# Editing a nanobody against a Bradyrhizobium calcium-binding protein

Target, a calcium-binding protein from Bradyrhizobium: MTNQIGQDVITANGGSDQFNFVGFGSQAIINGPAHVDIVDHSTGLTVTVNSGNQIDTISGFGHDPLGVIDLANGAGNYHSVADIMSALRSDGHGGTVLALGSGPDAGSIDFVDAAISQLHASNFAIV

Starting nanobody, numbered sequentially along the chain: QVQLQESGGGLVQAGGSLRLSCAASGNISSRLILGWYRQAPGKEREFVAAINKYGGTLYADSVKGRFTISRDNAKNTVYLQMNSLKPEDTAVYYCASGDGAYWGQGTQVTVSS

Structure prediction before any mutation:
């Protein structure tokens, strides 16, 4: 692993976008009602998800053991990391889905290339 | 600014163990990833191990199974337990932030045969 320089902070607004993260310690902060696809080519990516936000997909996260999904401000209505881990489900295509609530407008995160076994408690936080 | 201070280096015979510590102080971000790098004389600095705030770890292939990184968040301290040391592990070991912005002064580890 080479030492990478730089730290990206990306804020998504409404609409549909794809964001590609490189480097070390990058951040994705999702504000507003957006549909975003994230490509994690970095090490230690932090994705901050607020209540009412949606991230459609994340690729590459299963190979980023230092990466973290921060569920902020009640996102997903999870009360512990153990609850998050118990809620992980296969997407049927080799990836994993985490629901971000219930009801017709609830979002989800599809970790499109990460099996459940590649996601650990250390990859999630409630903030 | 973040300040990093290493300790625990020294001389040890091959097959022995050492434990390095890295105390972090200053304006520490909750997202701060801390790690260890090493540099042997005449060689480029190389990655050893890193740990995120929640305990996720990453190791260089050359140290997997022999070195263990851990952290004590209450003390803002990261540890590197080095077992089964080999002469090729001889280097100055640096604690650093993962983004390369903050580095300690280094601590010498010397492994004799």
């Amino acid at each position: 692993m080479t030492n990478q320089i730089g730290q990206d902070v990306i804020t998504a607004n409404g609409g549909s976008d794809q964001f590609n993260f490189v480097g070390f310690g990058s951040q994705a902060i999702i504000n507003g009602p957006a549909h975003v696809d994230i490509v994690d080519h970095s090490t230690g990516l932090t994705v901050t998800v607020n209540s009412g936000n949606q991230i459609d997909t994340i690729s590459g996260f299963g190979h980023d053991p230092l990466g973290v999904i921060d569920l902020a401000n009640g996102a997903g209505n999870y009360h512990s990391v153990a609850d998050i881990m118990s809620a992980l489900r296969s997407d049927g295509h080799g990836g994993t889905v985490l629901a971000l609530g219930s009801g017709p407008d609830a979002g989800s995160i599809d970790f499109v290339d990460a099996a459940i076994s590649q996601l650990h408690a250390s990859n999630f936080a409630i903030v | 600014q973040v300040q990093l201070q290493e300790s625990g280096g020294g001389l040890v015979q091959a097959g022995g163990s050492l434990r390095l510590s890295c105390a972090a102080s200053g304006n520490i971000s909750s997202r701060l990833i801390l790690g260890w790098y090493r540099q042997a004389p005449g060689k480029e600095r190389e990655f050893v191990a890193a740990i995120n705030k929640y305990g996720g770890t990453l190791y260089a292939d050359s140290v997997k199974g022999r070195f263990t990184i851990s952290r004590d968040n209450a003390k803002n301290t990261v540890y590197l337990q080095m077992n089964s040391l080999k002469p090729e592990d001889t280097a100055v070991y640096y604690c650093a932030s993962g983004d390369g912005a903050y580095w300690g002064q280094g601590t010498q580890v010397t492994v004799s045969s």

All structures and effects on binding described here came from prediction, not from measurement at the bench.

## N52R/Y54K

In the binder's CDR2, N52 lay against target L66 and hydrogen-bonded to its backbone, while Y54 covered target V68, S122 and A125. The mutant was predicted to bind far less strongly than the parent sequence, and it could not be placed reliably. Two long, flexible cations probably substituted poorly for a compact amide and an aromatic ring.

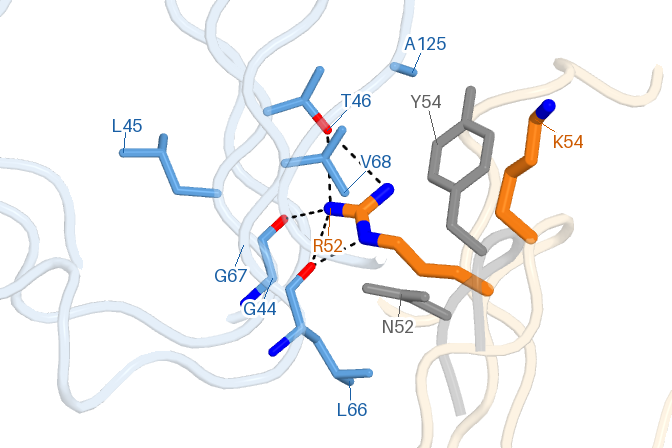
N52R/Y54K near target L66, V68 and A125, with old side chains gray, new ones orange and target residues blue. Dashes in these pictures mark polar contacts in a single prediction; some don't hold up in repeat predictions, and the text doesn't count them.

## N52S/G98D

N52 held the target's L66 backbone, and G98 in CDR3 grazed target N3 and F24. With both edits applied, predicted binding was greatly reduced, and the pose became uncertain. Serine may have been too short to make the hydrogen bond, or aspartate unwelcome beside a phenyl ring.

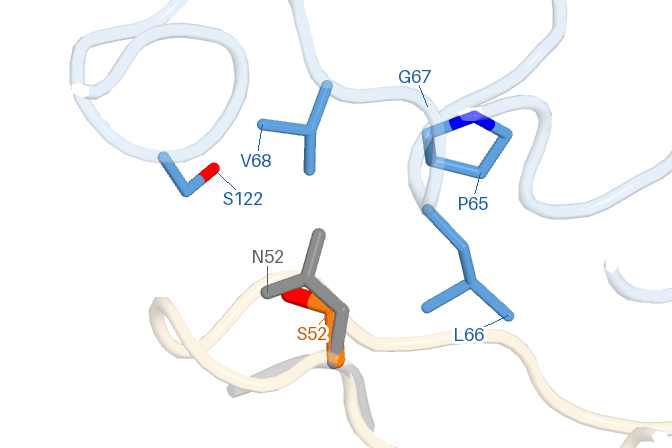
N52S beside target P65, L66, V68 and S122.

## I51H/G55D

Both CDR2 residues were marginal, I51 brushing target L66 and G55 brushing target S122. On this prediction, the pair would make binding weaker. No dependable pose emerged. Such light contacts explained little, so the cost may have lain in the shape of the loop.

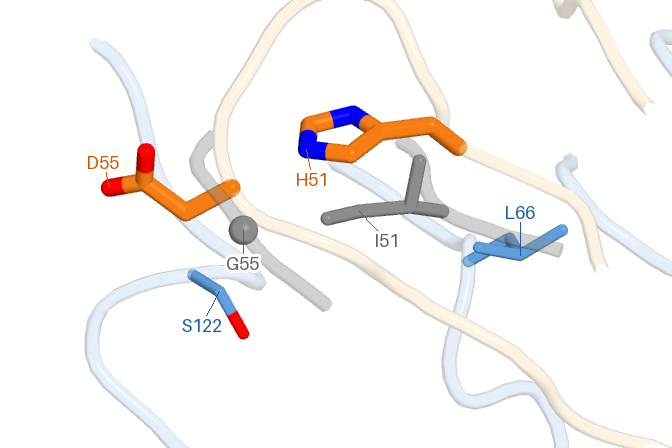
I51H/G55D with target L66 and S122.

## G56A

G56 in CDR2 skimmed target P65, L66 and S122. The mutant's modelled binding fell short of the parent sequence's, and its placement was unclear. Even a methyl group seemed awkward here, at least in this sequence background.

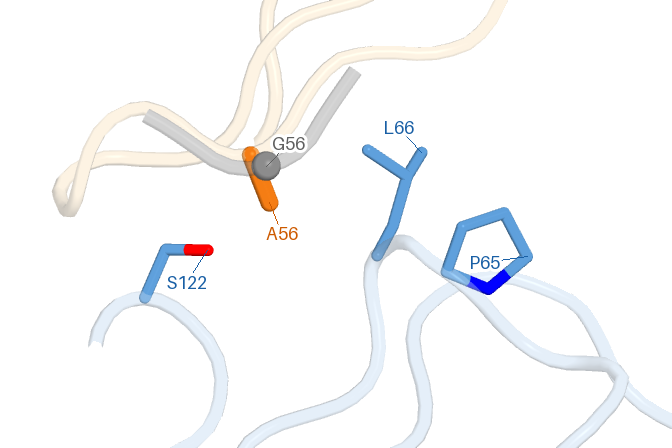
G56A facing target P65, L66 and S122.

## G56Q

The same glycine, close to target P65, L66 and S122, now became glutamine. The predicted association deteriorated sharply, again without a settled pose. The larger side chain did more harm than alanine, which suggested limited room.

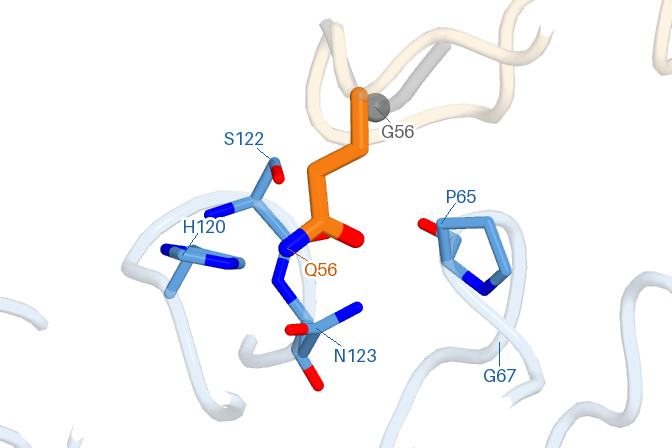
G56Q overlaid on the parent pose near target P65, G67 and S122.

## R31Y/Y54D

R31 in CDR1 rested on target T46, and Y54 on target V68, S122 and A125. Predicted affinity showed a steep decline, with no trustworthy pose. Aspartate would give up the ring's broad surface and bring negative charge near target D70, though R31Y could also have been responsible.

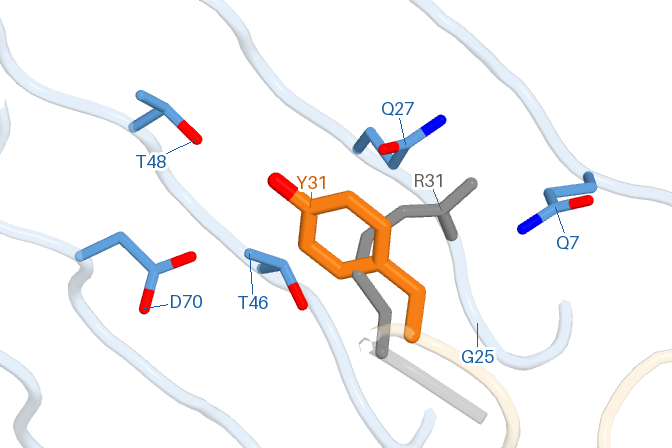
R31Y overlaid on the parent pose near target Q27, T46 and D70.

## G100I

G100 in CDR3 made only glancing contact with target N3 and Q4. In the model, the mutant bound more strongly, and it became the parent sequence.

I100 itself merely brushed target I5, but the pose shifted. Binder Y37 and A50 now met target F24, and binder I33 reached target T43 in place of G44. Binder R31 left target T46, and Y54 left target S122. The benefit probably came from this reseating around the hydrophobic F24 ring, perhaps because isoleucine restricted a flexible loop.

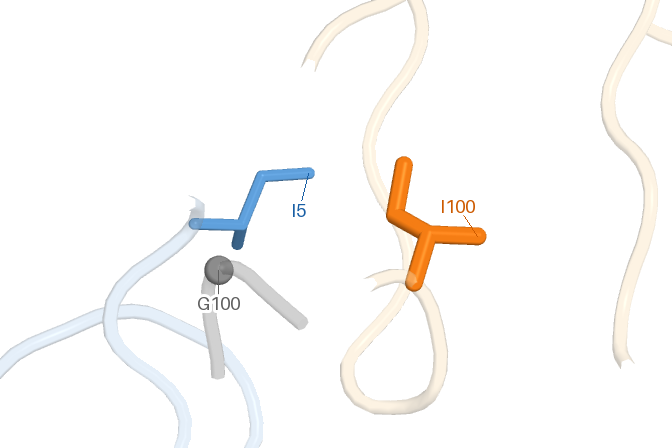
G100I beside target I5, with the old binder overlaid on the mutant's pose.

## I33V/S97D/I100L/Y102R

I33 in CDR1 sat against target F24, T43 and L66. In CDR3, S97, I100 and Y102 all grazed target I5, and S97 also grazed F24. With these edits, predicted binding was reduced.

V33 contacted target F24, G25 and G44 but no longer T43 or L66, and binder A96 lost F24. L100 settled against target I5 and binder L32 gained target Q27, while D97 only brushed F24 and R102 found no lasting partner. Looser packing around F24 and L66 may have outweighed the gains.

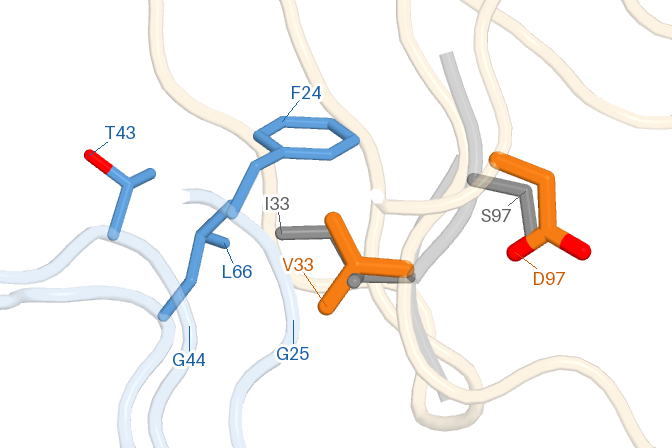
I33V/S97D with target F24, G25, T43, G44 and L66.

## I33H/A101V

I33 bridged target F24, T43 and L66, while A101 in CDR3 lightly touched target I5. The prediction was that these edits would make binding much weaker, and the complex was poorly defined. A polar imidazole plausibly suited the greasy surface of F24 and L66 badly, although valine's share was unknown.

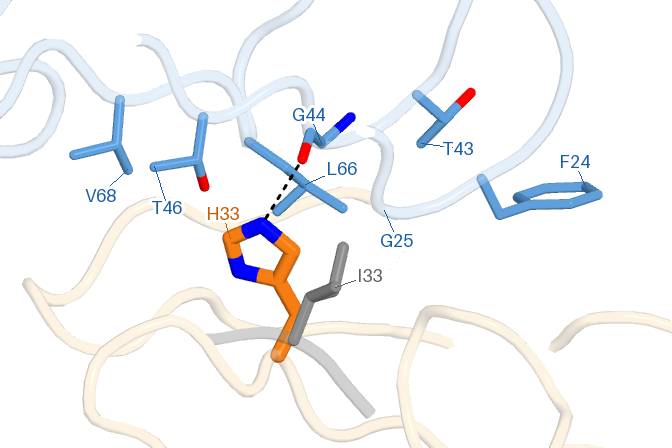
I33H among target F24, T43, G44 and L66.

## I33R/G35F/N52L/G98W

I33 lay on target F24, T43 and L66, and G35 in CDR1 skimmed F24. N52 hydrogen-bonded to the target's L66 backbone, and the G98 backbone to target Q7. Modelled binding fell far below that of the parent sequence, with no reliable placement. Charge on a hydrophobic patch, large rings in place of glycines and a lost amide were all plausible causes.

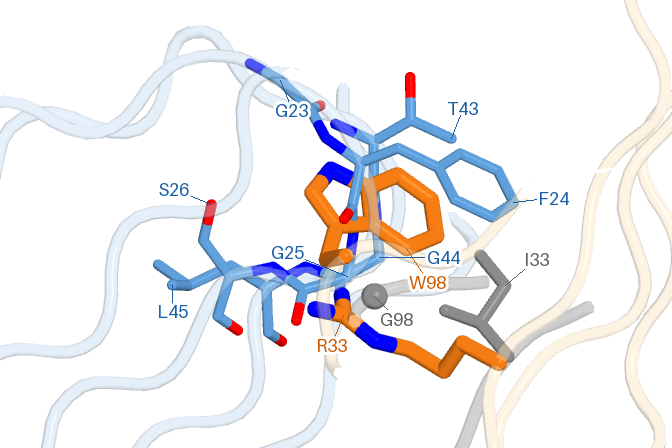
I33R/G98W overlaid on the parent pose near target F24, G25 and T43.

## S97M/D99Q/I100L/Y102L

These CDR3 residues touched the target only lightly: S97 at I5 and F24, D99 at Q7, and I100 and Y102 at I5. The association seemed to deteriorate in the prediction.

M97, Q99 and L102 only grazed the target, and L100 had no persistent contact. Binder A101 gained target I5, but I33 lost target T43 and A96 lost target F24. The altered loop apparently added little of its own while unsettling nearby packing.

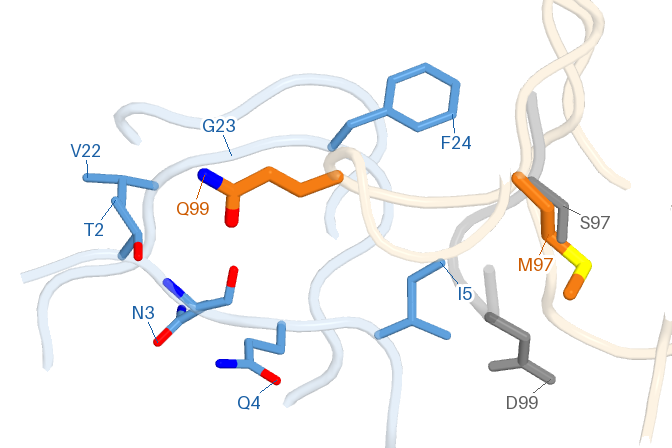
S97M/D99Q near target I5 and F24, with the old binder overlaid on the mutant's pose.

## L34M/G56A

L34 in CDR1 brushed target F24, and G56 brushed target L66. Predicted affinity improved, and both edits passed into the parent sequence.

M34 still only grazed F24, A56 lightly touched target L66 and S122, and the binder's I100 backbone gained a hydrogen bond to target Q7. G56A alone had been unfavorable earlier, so either methionine carried the gain or the pose adopted after G100I accommodated alanine better.

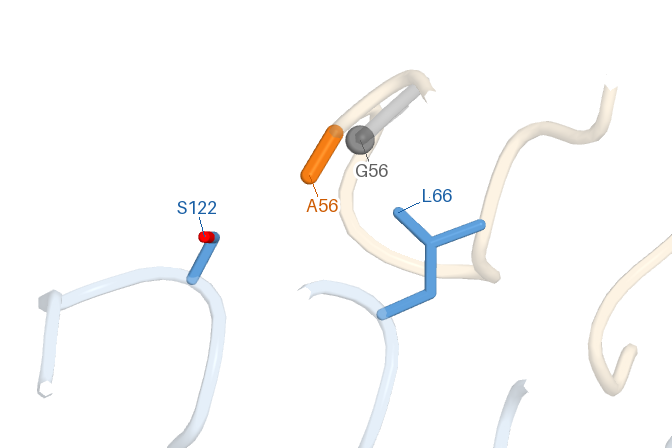
G56A next to target L66 and S122.

## I33Y/A101T

I33 contacted target F24, T43 and L66, and A101 now formed a main-chain hydrogen bond with target I5. The mutant was predicted to bind much less strongly, and no clear pose was found. Tyrosine may have crowded the site, or branched threonine may have disturbed the backbone pairing.

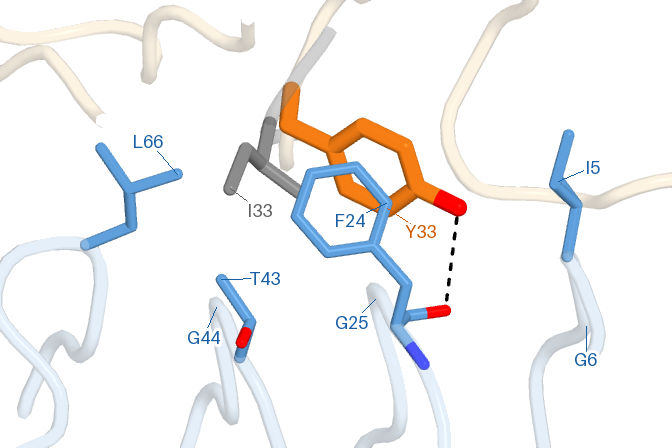
I33Y among target F24, G25, T43 and L66.

## L58V/G98A

L58 in CDR2 leaned on target P65 and L66, while G98 skimmed target Q7, F24, G25 and Q27. With this pair, predicted binding was maintained, and the parent sequence was kept.

V58 retained its partners and added target M1. A98 met target Q7 and G25, pairing with the Q7 backbone, and binder Y37, F47 and Y54 gained target T2, M1 and D70, respectively. However, the backbone hydrogen bonds from binder I100, A101 and W103 to target Q7, I5 and N3 disappeared. Gains and losses apparently cancelled.

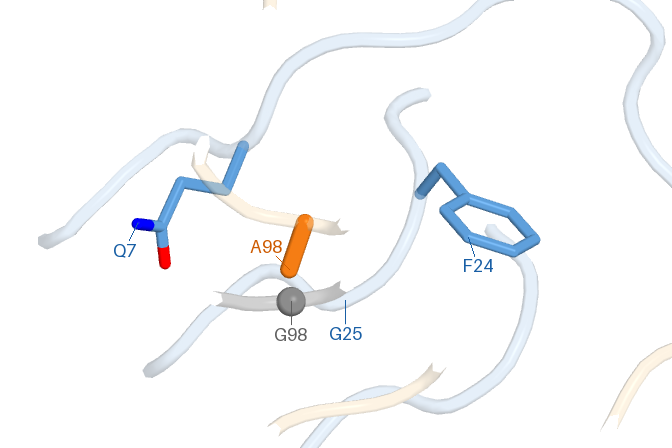
G98A with target Q7, F24 and G25.

## L32K/Y54R/D99G/A101S

L32 in CDR1 rested on target Q27. Y54 covered target V68, S122 and A125 and hydrogen-bonded to D70. D99 had no stable partner, and A101 paired with the target's I5 backbone. On this prediction, the edits would make binding stronger, and all were carried into the parent sequence.

R54 lay against target S122 and hydrogen-bonded to the backbone of A121 and F124, where a helix gives way to a strand. Binder N52 gained target V68 and a hydrogen bond to the S122 backbone. K32 and G99 made no steady contact, S101 only brushed target I5, and binder I100 and W103 lost their bonds to target Q7 and N3. Arginine's guanidinium suits exposed carbonyls, making it an attractive explanation, but no mutant isolated it.

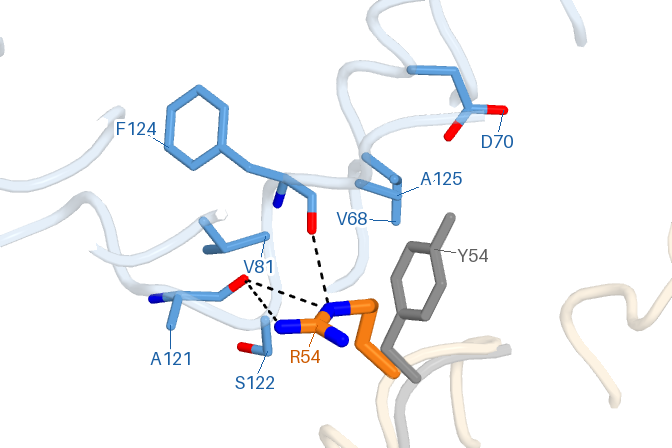
Y54R near target D70, A121, S122 and F124.

## I33M/R54S

I33 sat on target F24 and L66, and R54 bonded to the target backbone at A121 and F124. The mutant's computed binding badly underperformed the parent sequence's.

M33 added target T43 and G44, and binder K53 gained target V68. S54 hydrogen-bonded to the target's S122 backbone instead of A121 and F124, while binder N52 lost V68 and S122. Serine was probably too short to sustain the CDR2 network, though methionine may also have cost something.

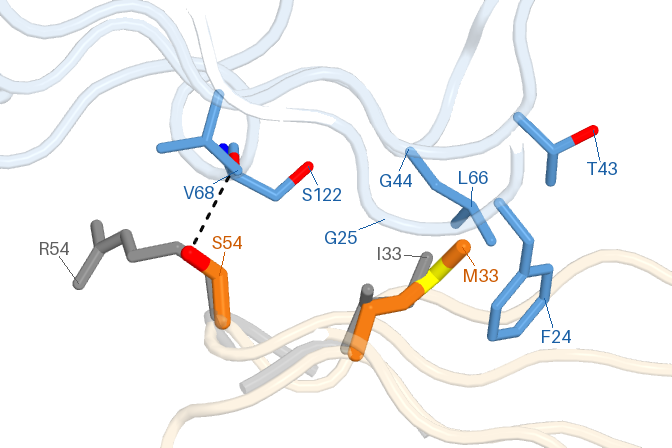
I33M/R54S with target F24, L66, V68 and S122.

## I33L/G99A

I33 lay against target F24 and L66, whereas G99 had no consistent contact. The modelled association deteriorated greatly.

L33 kept both partners and added target G25, T43 and G44. A99 grazed target Q7, and the binder's G98 backbone hydrogen-bonded to that residue. The contacts did not explain the loss. Isoleucine's particular branching or glycine's backbone freedom may have mattered.

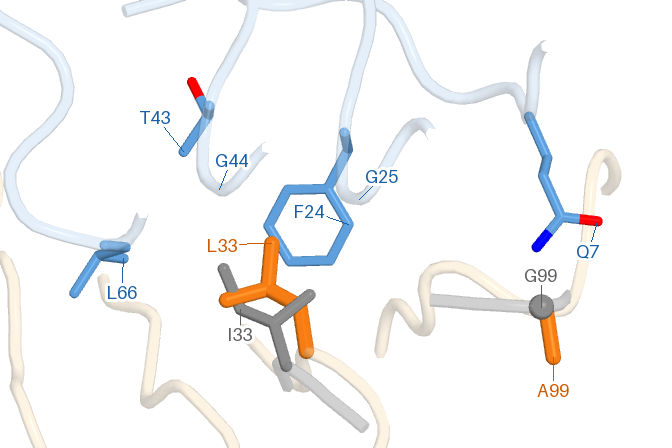
I33L/G99A with target Q7, F24, T43 and L66.

## M34V/R54F/G98A/S101Y

R54 bonded to the target's A121 and F124 backbone. M34 skimmed target F24, G98 skimmed F24 and G25, and S101 skimmed I5. Predicted affinity showed a large decline.

F54 lay on target V68 and S122 without hydrogen bonds, and binder N52 lost both of those partners. V34 still grazed target F24, and A98 met G25. Y101 hydrogen-bonded to target I5 and D8, while binder A96 and W103 gained target I5 and N3. These additions apparently could not offset a weakened CDR2 network.

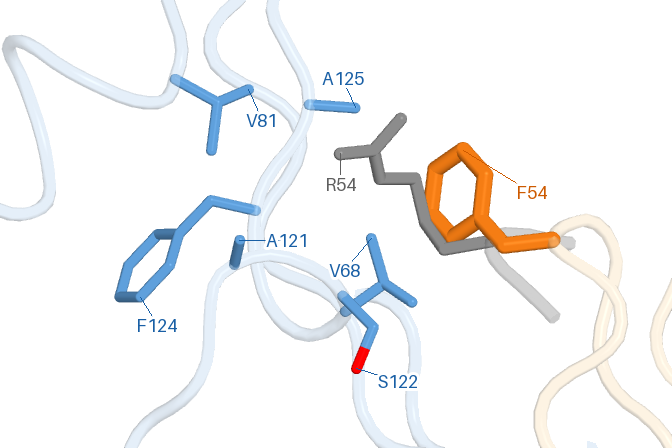
R54F near target V68, A121, S122 and F124.

## N52E

N52 hydrogen-bonded to the target backbone at L66 and S122 and rested against L66 and V68. The mutant was predicted to bind less strongly than the parent sequence.

E52 kept only V68. Binder R54 exchanged its bond to target A121 for one to S122, the salt bridge to target D70 passed from binder K53 to K32, and binder I33 regained target T43. A carboxylate cannot donate hydrogen bonds to carbonyls as an amide can, which probably accounted for the loss.

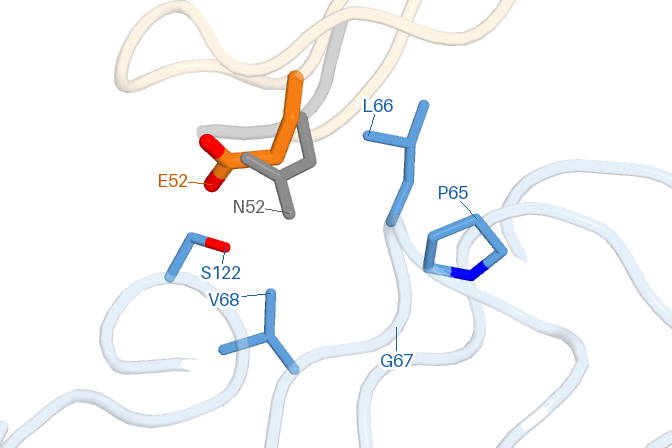
N52E beside target L66, V68 and S122.

## The resulting design

The best design carried G100I, L34M/G56A and L32K/Y54R/D99G/A101S. It was predicted to bind far better than the starting nanobody, with a confidently modelled interface.

Its sequence: QVQLQESGGGLVQAGGSLRLSCAASGNISSRKIMGWYRQAPGKEREFVAAINKRGATLYADSVKGRFTISRDNAKNTVYLQMNSLKPEDTAVYYCASGGISYWGQGTQVTVSS

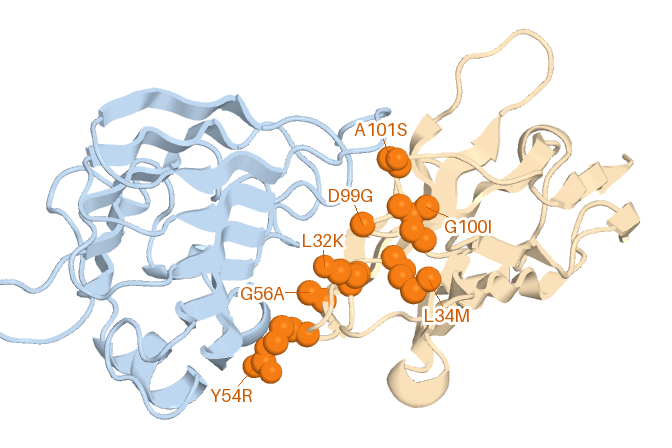
The whole final complex, with the target pale blue, the binder pale orange and side chains that differ from the start as orange spheres.

## What this target wants from a binder

The predictions favored hydrophobic cover for the target's F24 and L66 loops. Binder I33 spanned both, Y37, A50 and A96 surrounded F24, and L58 lay on P65 and L66. Every mutant that replaced I33 fared worse, though each carried other edits too. Binder Y37, F47 and W103 engaged the target's N-terminal residues, and isoleucine was preferred to glycine at 100, apparently through its effect on the pose.

In CDR2, the predictions favored hydrogen-bond donors aimed at the target's backbone: asparagine at 52 for L66 and S122, and arginine at 54 for A121 and F124. Binder K53 supplied a positive charge opposite target D70.

They disfavored glutamate at 52, glutamine at 56 and, within combined edits, serine, phenylalanine, aspartate or lysine at 54. Extra contacts elsewhere did not rescue predicted binding when the CDR2 hydrogen bonds were lost.